# Substitutions in a minibinder against a wheat TF-B3 domain-containing protein

The target is a TF-B3 domain-containing protein from Triticum aestivum.

Target sequence: MEVEPATPEEVATDEDVVPEEPPCSKCRNYGHYHEEGGPTHSCKVILAPQLECIPMPLDFTKHFPAVPQEFKLRANTGCSWKVTVRLMDGRVTLDQGWAPFAAIHQIMIGYIVTFKLLTPDMLKVIVFNDEGIEVVTKCSKHDKAFTVNV

Starting binder: SELDRLIRILERILERYKERQPEYNPSDIAKAIVRFKGDIDSYKNLSFDEFEDKVDEIMKKFSKKEPSTDEIRVLAIVYLTILIAYLKKNR

All structures and effects on binding described here are computed estimates, and none has been tested experimentally.

## K60->S/K61->H/K65->T

Binder K60 packs on target P39 and forms a salt bridge with target D59. Binder K61 has no steady contact, and the backbone of K65 hydrogen-bonds to target K116.

Predicted binding is reduced, so the starting binder remains the parent sequence. The pose shifts: S60 and T65 make backbone hydrogen bonds to target T40 and H41, respectively, while H61 stays unengaged. Losing the salt bridge may contribute, but the substitutions cannot be separated.

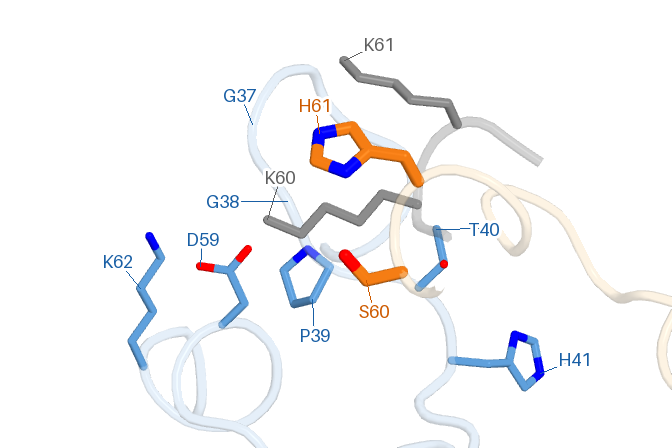
K60->S/K61->H near target P39, T40 and D59, with old side chains gray, new ones orange and target residues blue. Here and below, any dashes link polar atoms that lie close in one sampled model; the discussion ignores those that don't recur across predictions.

## I13->Y/L75->S

I13, in the binder's first helix, packs on target G110 and D130. L75, in helix 4, grazes target H41 and C43.

The mutant ranks far lower and has no reliable pose. Tyrosine may be too bulky against the target's backbone, or serine may weaken the binder's hydrophobic packing.

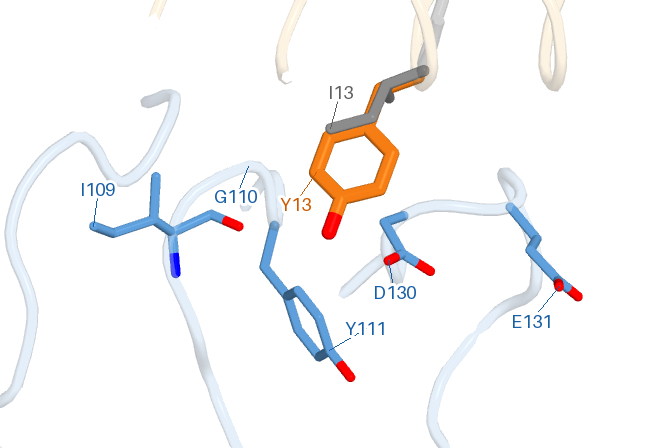
I13->Y near target G110 and D130.

## Y17->K/L80->F

Binder Y17 lies against target I112, F128, E131 and G132 and hydrogen-bonds to the N129 backbone. Binder L80 also meets target I112.

Predicted affinity decreases sharply, and no convincing complex emerges. Lysine probably replaces an aromatic ring poorly on this partly hydrophobic patch, and phenylalanine could add crowding.

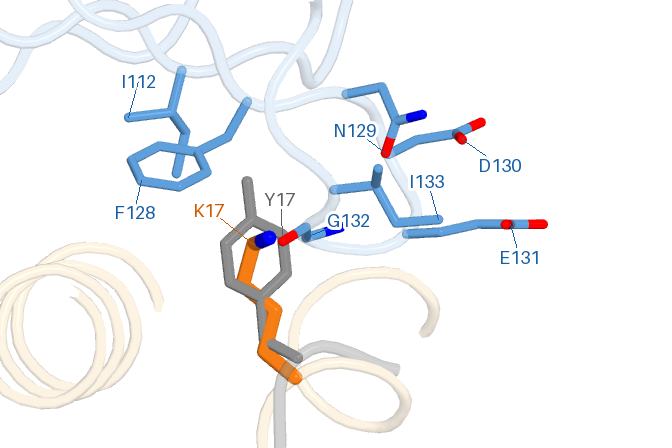
Y17->K near target I112, F128 and N129.

## D56->S/K60->N/I72->E

Binder D56, in helix 3, hydrogen-bonds to target S42 and the F60 backbone and packs on P57 and the like-charged D59. Binder K60 pairs with that same aspartate, while I72 covers target H41, T114 and F128.

This mutant comes out far behind in the prediction, without a dependable pose. Burying a glutamate where isoleucine packed is a plausible cause, since a charge gives up water at considerable cost.

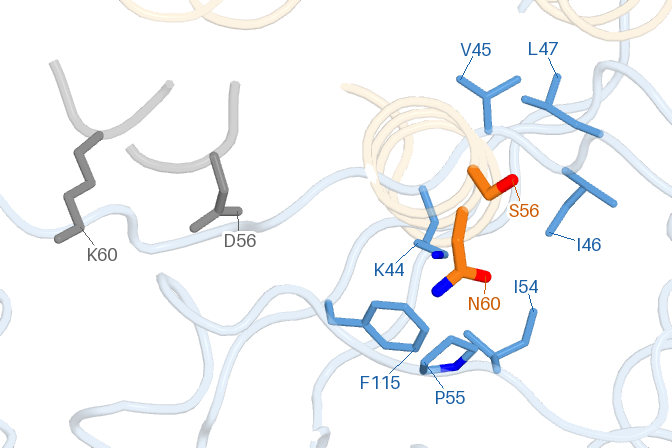
D56->S/K60->N with target K44, V45 and P55.

## L10->Q/D56->E/E57->Q

Binder L10 lightly touches target V45, L47 and G110. Binder D56 bonds to target S42 and F60, and the backbone of E57 to target D59.

The modelled interaction gets much weaker, and the binder's placement is uncertain. Glutamine may disturb the hydrophobic surroundings of position 10, or the longer acid may fit poorly at 56.

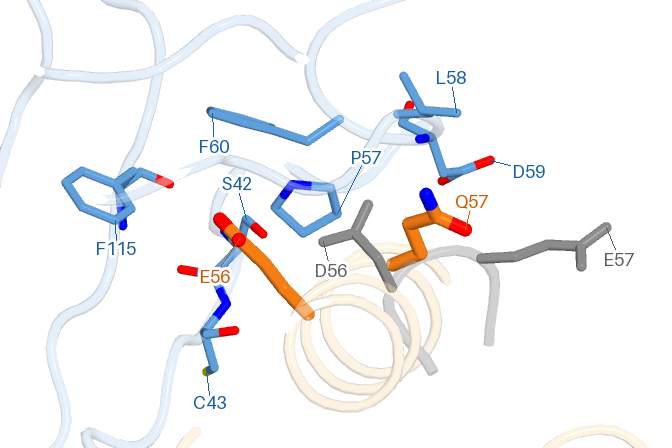
D56->E/E57->Q near target S42, D59 and F60.

## P67->M/A76->V

P67, in the binder loop before helix 4, rests on target H41. A76, within that helix, touches target I112.

Predicted binding is improved, and this mutant becomes the parent sequence. V76 reaches target F128 as well as I112, whereas M67 only brushes H41 and K124. Binder Y79 gains a hydrogen bond to the target V45 backbone. Valine probably fills hydrophobic space that alanine left open, although its effect is not isolated.

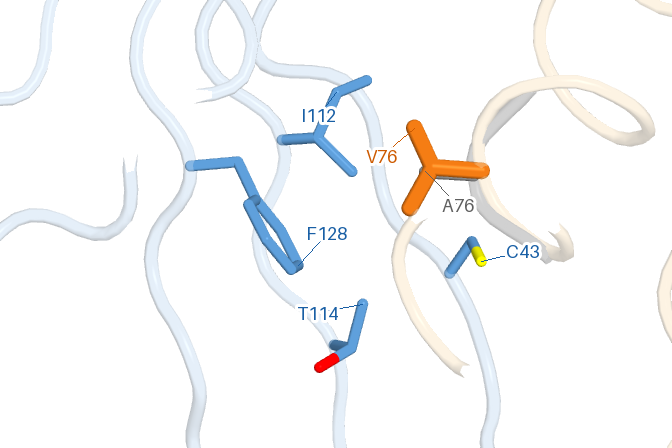
A76->V near target I112, T114 and F128.

## L10->M/K60->Q/E66->G

In the new parent sequence, K60 packs on target T40, while L10 and E66 make only glancing contact with target V45 and K116, respectively.

Predicted binding is essentially unchanged, and the substitutions are not kept. Q60 hydrogen-bonds to target T40; M10 and G66 remain marginal. Methionine preserves hydrophobic character, and glutamine's new bonds may offset small losses elsewhere.

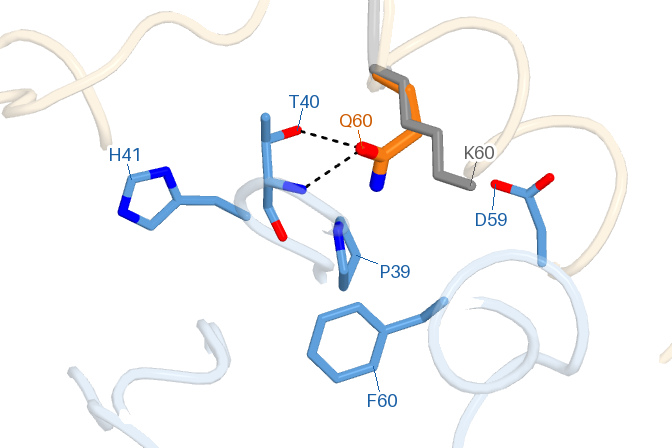
K60->Q near target P39, T40 and D59.

## L6->N/K65->P/T69->I

Binder L6 skims target L47, and the K65 backbone bonds to target K116. T69, in helix 4, hydrogen-bonds to target N76 and packs on F128.

The mutant ranks higher and becomes the parent sequence. I69 trades the hydrogen bond for packing on target I126, F128 and E134. P65 keeps the backbone bond and adds contact with target T40, while N6 settles against target L47. Wider hydrophobic coverage and a stiffer loop could both help.

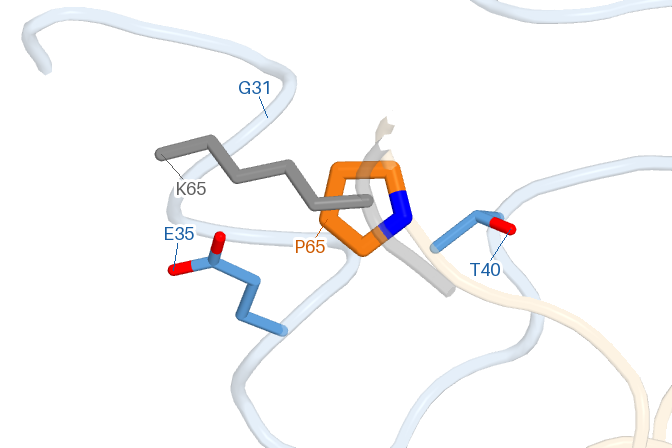
K65->P with target G31, E35 and T40.

## Y17->F/K60->Q

Binder Y17 packs around target F128 and bonds to the N129 backbone. Binder K60 now touches target P39 and bonds to the G37 backbone.

Predicted affinity decreases. F17 retains target I112, F128 and G132 but loses N129 and E131, and Q60 keeps only P39. Because K60->Q was tolerated in an earlier background, the missing tyrosine hydroxyl is the likelier cause.

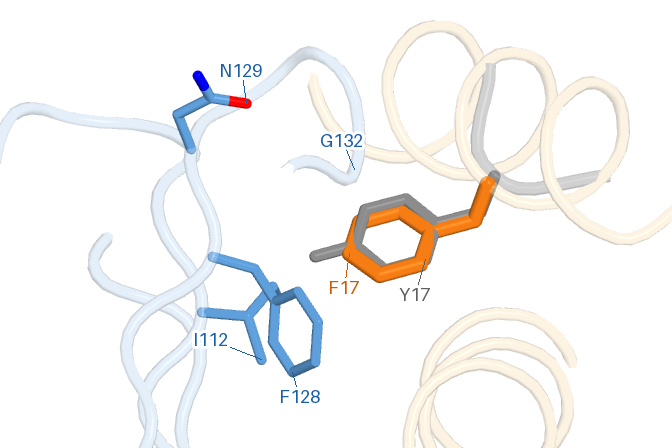
Y17->F near target I112, F128 and N129.

## I13->V/D56->A/E71->D

Binder I13 sits on target G110 and D130. Binder D56 now packs on target P39 and bonds to S42 and the C43 backbone, while E71 has no lasting partner.

The mutant ranks about level, so the parent sequence stays. V13 keeps isoleucine's contacts, A56 touches only target P39, and D71 remains free. The aspartate's hydrogen bonds appear dispensable here, perhaps because they only just repay its removal from water.

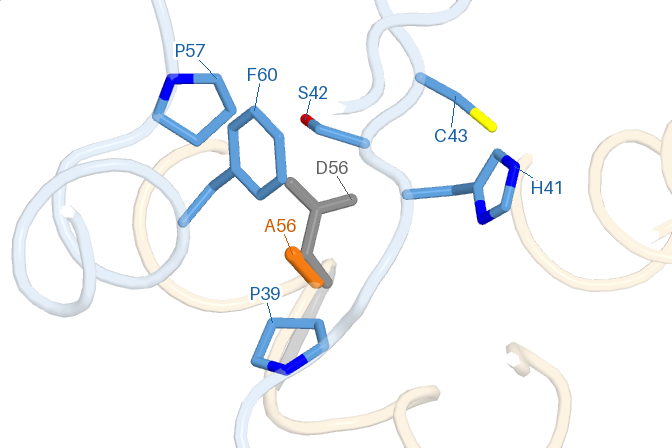
D56->A near target P39, S42 and C43.

## R20->V/I72->R/Y79->E

Binder R20 bonds to the target E131 backbone and packs on G132 and I133. Binder I72 covers target H41, T114 and F128, and Y79 lies along target C43 to V45.

Predicted binding is greatly reduced, with no trustworthy pose. Charges replace two packing residues, which probably suits these target strands poorly, and valine lacks arginine's reach.

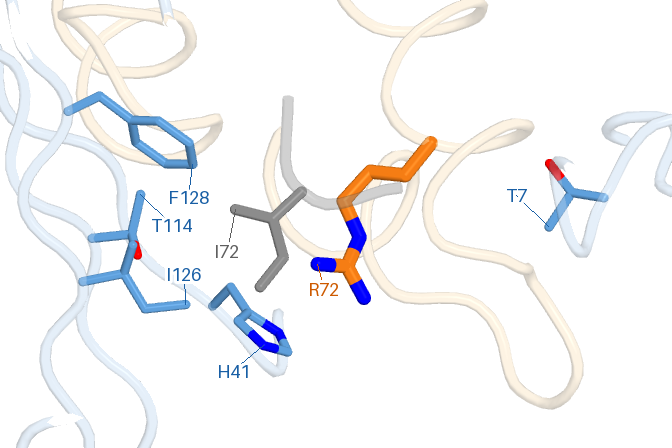
I72->R near target H41, T114 and F128.

## Y17->E/R73->K/V76->S

Binder Y17 and V76 share target I112 and F128, and R73 bonds to the target G132 backbone.

The mutant falls far behind in the prediction. E17 retains only target G132, and S76 only I112, while K73 preserves its hydrogen bond and touches F128. The likely problem is lost hydrophobic cover, perhaps worsened by an acid near target D130 and E131.

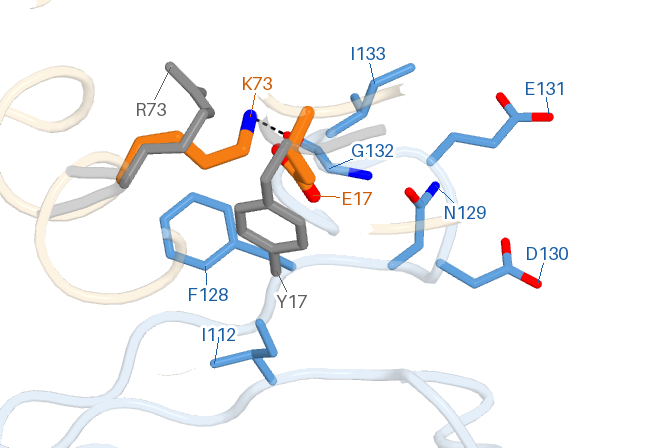
Y17->E/R73->K near target F128, E131 and G132.

## R16->N/M59->L

Binder R16 forms a salt bridge with target D130 and packs on E131. Binder M59 touches target C43.

Predicted affinity holds steady, and the parent sequence is retained. N16 bonds to the target D130 backbone and still meets E131, while L59 scarcely reaches C43. The salt bridge seems replaceable by a neutral polar contact.

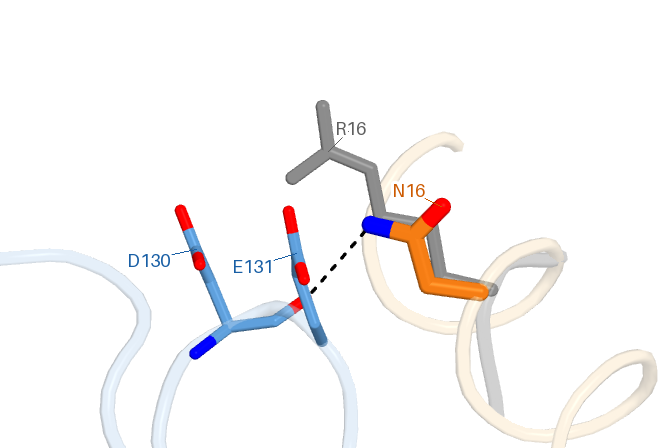
R16->N beside target D130 and E131.

## R20->E/E71->Y

Binder R20 engages the target loop from E131 to I133, whereas E71 makes no stable contact.

The modelled interaction becomes far weaker, and no pose is well supported. Glutamate cannot donate arginine's hydrogen bond and may be repelled by the acidic loop. A contribution from Y71 cannot be excluded.

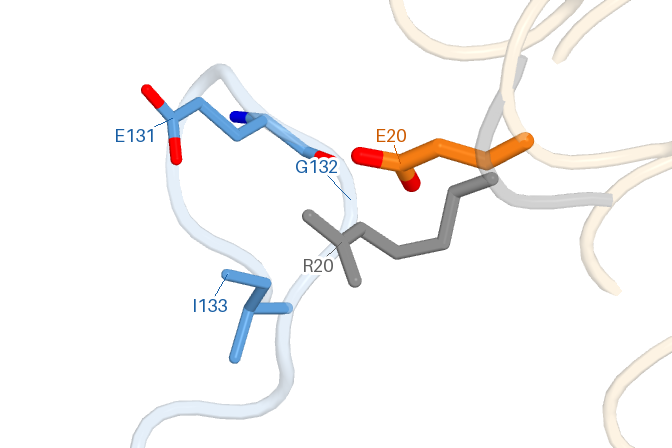
R20->E beside target E131, G132 and I133.

## D49->Q/E57->K

In binder helix 3, D49 just reaches target R91, and E57 packs on target D59 and hydrogen-bonds to H63.

Predicted binding is about the same, and neither substitution is carried forward. Q49 packs on target R91, while K57 loses H63 and hardly meets D59. Reversing the charge yields no salt bridge, suggesting that position 57 contributes little.

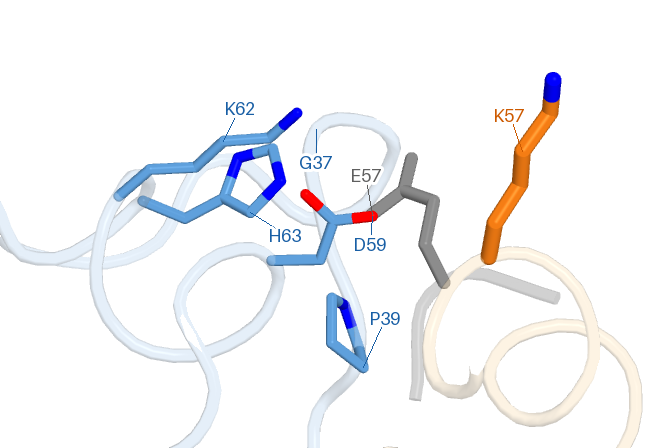
E57->K near target D59, K62 and H63.

## I13->Q/Y17->M/E23->I

Binder I13 and Y17 together cover target G110, I112 and much of the stretch from F128 to G132. Binder E23, in a loop, has no regular partner.

This mutant ranks lower. Q13 bonds to the backbones of target G110, N129 and G132, but M17 keeps only F128 and G132, and I23 stays unengaged. The added hydrogen bonds apparently fail to compensate for the lost isoleucine and tyrosine.

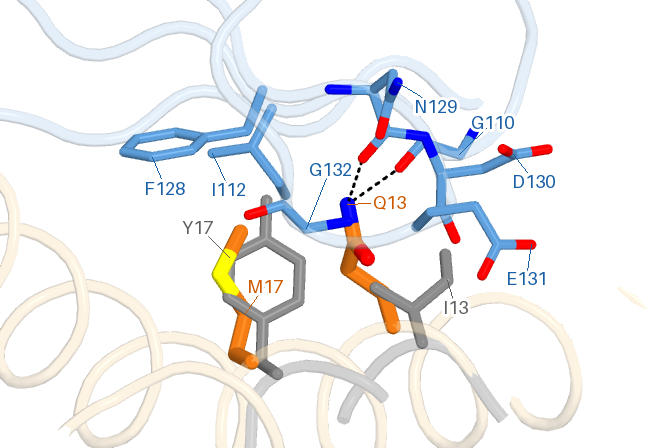
I13->Q/Y17->M near target G110, F128 and N129.

## R16->F/E71->R

Binder R16 pairs with target D130 and leans on E131; binder E71 has no consistent contact.

Predicted affinity drops steeply, leaving the pose unresolved. Unlike the tolerated asparagine, phenylalanine offers the acidic loop no polar group. Position 71 has also now lost its acid in both poorly ranked mutants that change it, an association the contacts do not explain.

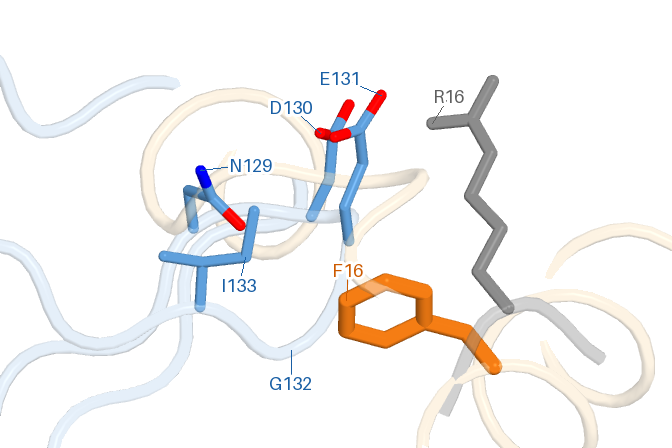
R16->F beside target D130 and E131.

## E57->Y/K61->S/R73->E

Binder E57 meets target D59 and H63, K61 has no steady partner, and R73 bonds to the target G132 backbone.

The prediction is roughly a tie, so the parent sequence stands. Y57 packs on target D59, E73 packs on F128, and S61 remains free. Binder R16 loses its salt bridge and Y17 its bond to target N129, suggesting that neither bond alone is decisive.

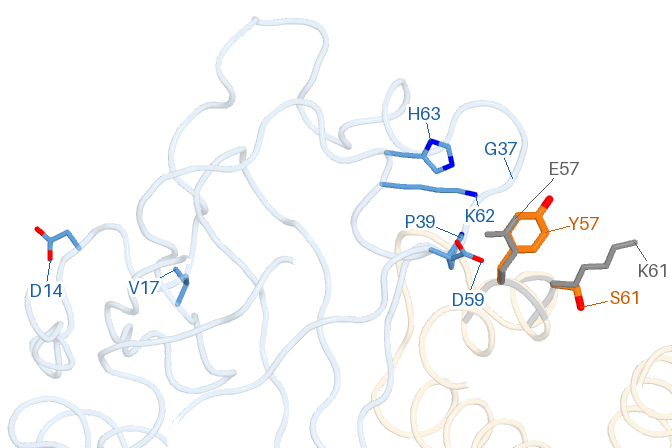
E57->Y/K61->S near target D59, K62 and H63.

## The final design and what the target favors

The best design carries L6->N/K65->P/P67->M/T69->I/A76->V. It ranks far above the starting binder, and its modelled interface is confident.

Final binder: SELDRNIRILERILERYKERQPEYNPSDIAKAIVRFKGDIDSYKNLSFDEFEDKVDEIMKKFSKPEMSIDEIRVLVIVYLTILIAYLKKNR

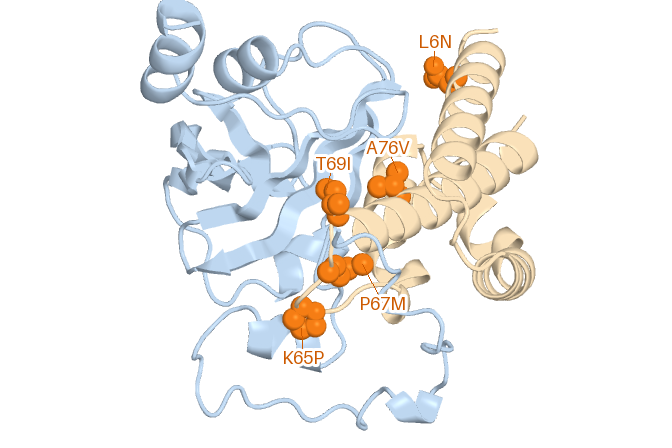
The final complex, with the target pale blue, the binder pale orange and side chains that differ from the start as orange spheres.

The predictions favor hydrophobic coverage of target I112, T114, I126 and F128 by binder helix 4, with isoleucine at 69 and 72 and valine at 76. Nearby, binder Y79 lines target C43 to V45, and proline suits the loop at 65.

Along the target's G110 and its acidic N129 to I133 loop, they favor a compact branched residue at binder position 13, tyrosine at 17, a hydrogen-bond donor at 16 and arginine at 20. Binder positions 49, 57, 61 and 73 appear more permissive, and 56 accepts alanine.

The predictions argue against charges at binder positions 17, 72 and 79, aromatic rings at 13 and 16, an acid at 20, and possibly removing the acid at 71. Because every mutant combines substitutions, these preferences remain inferences.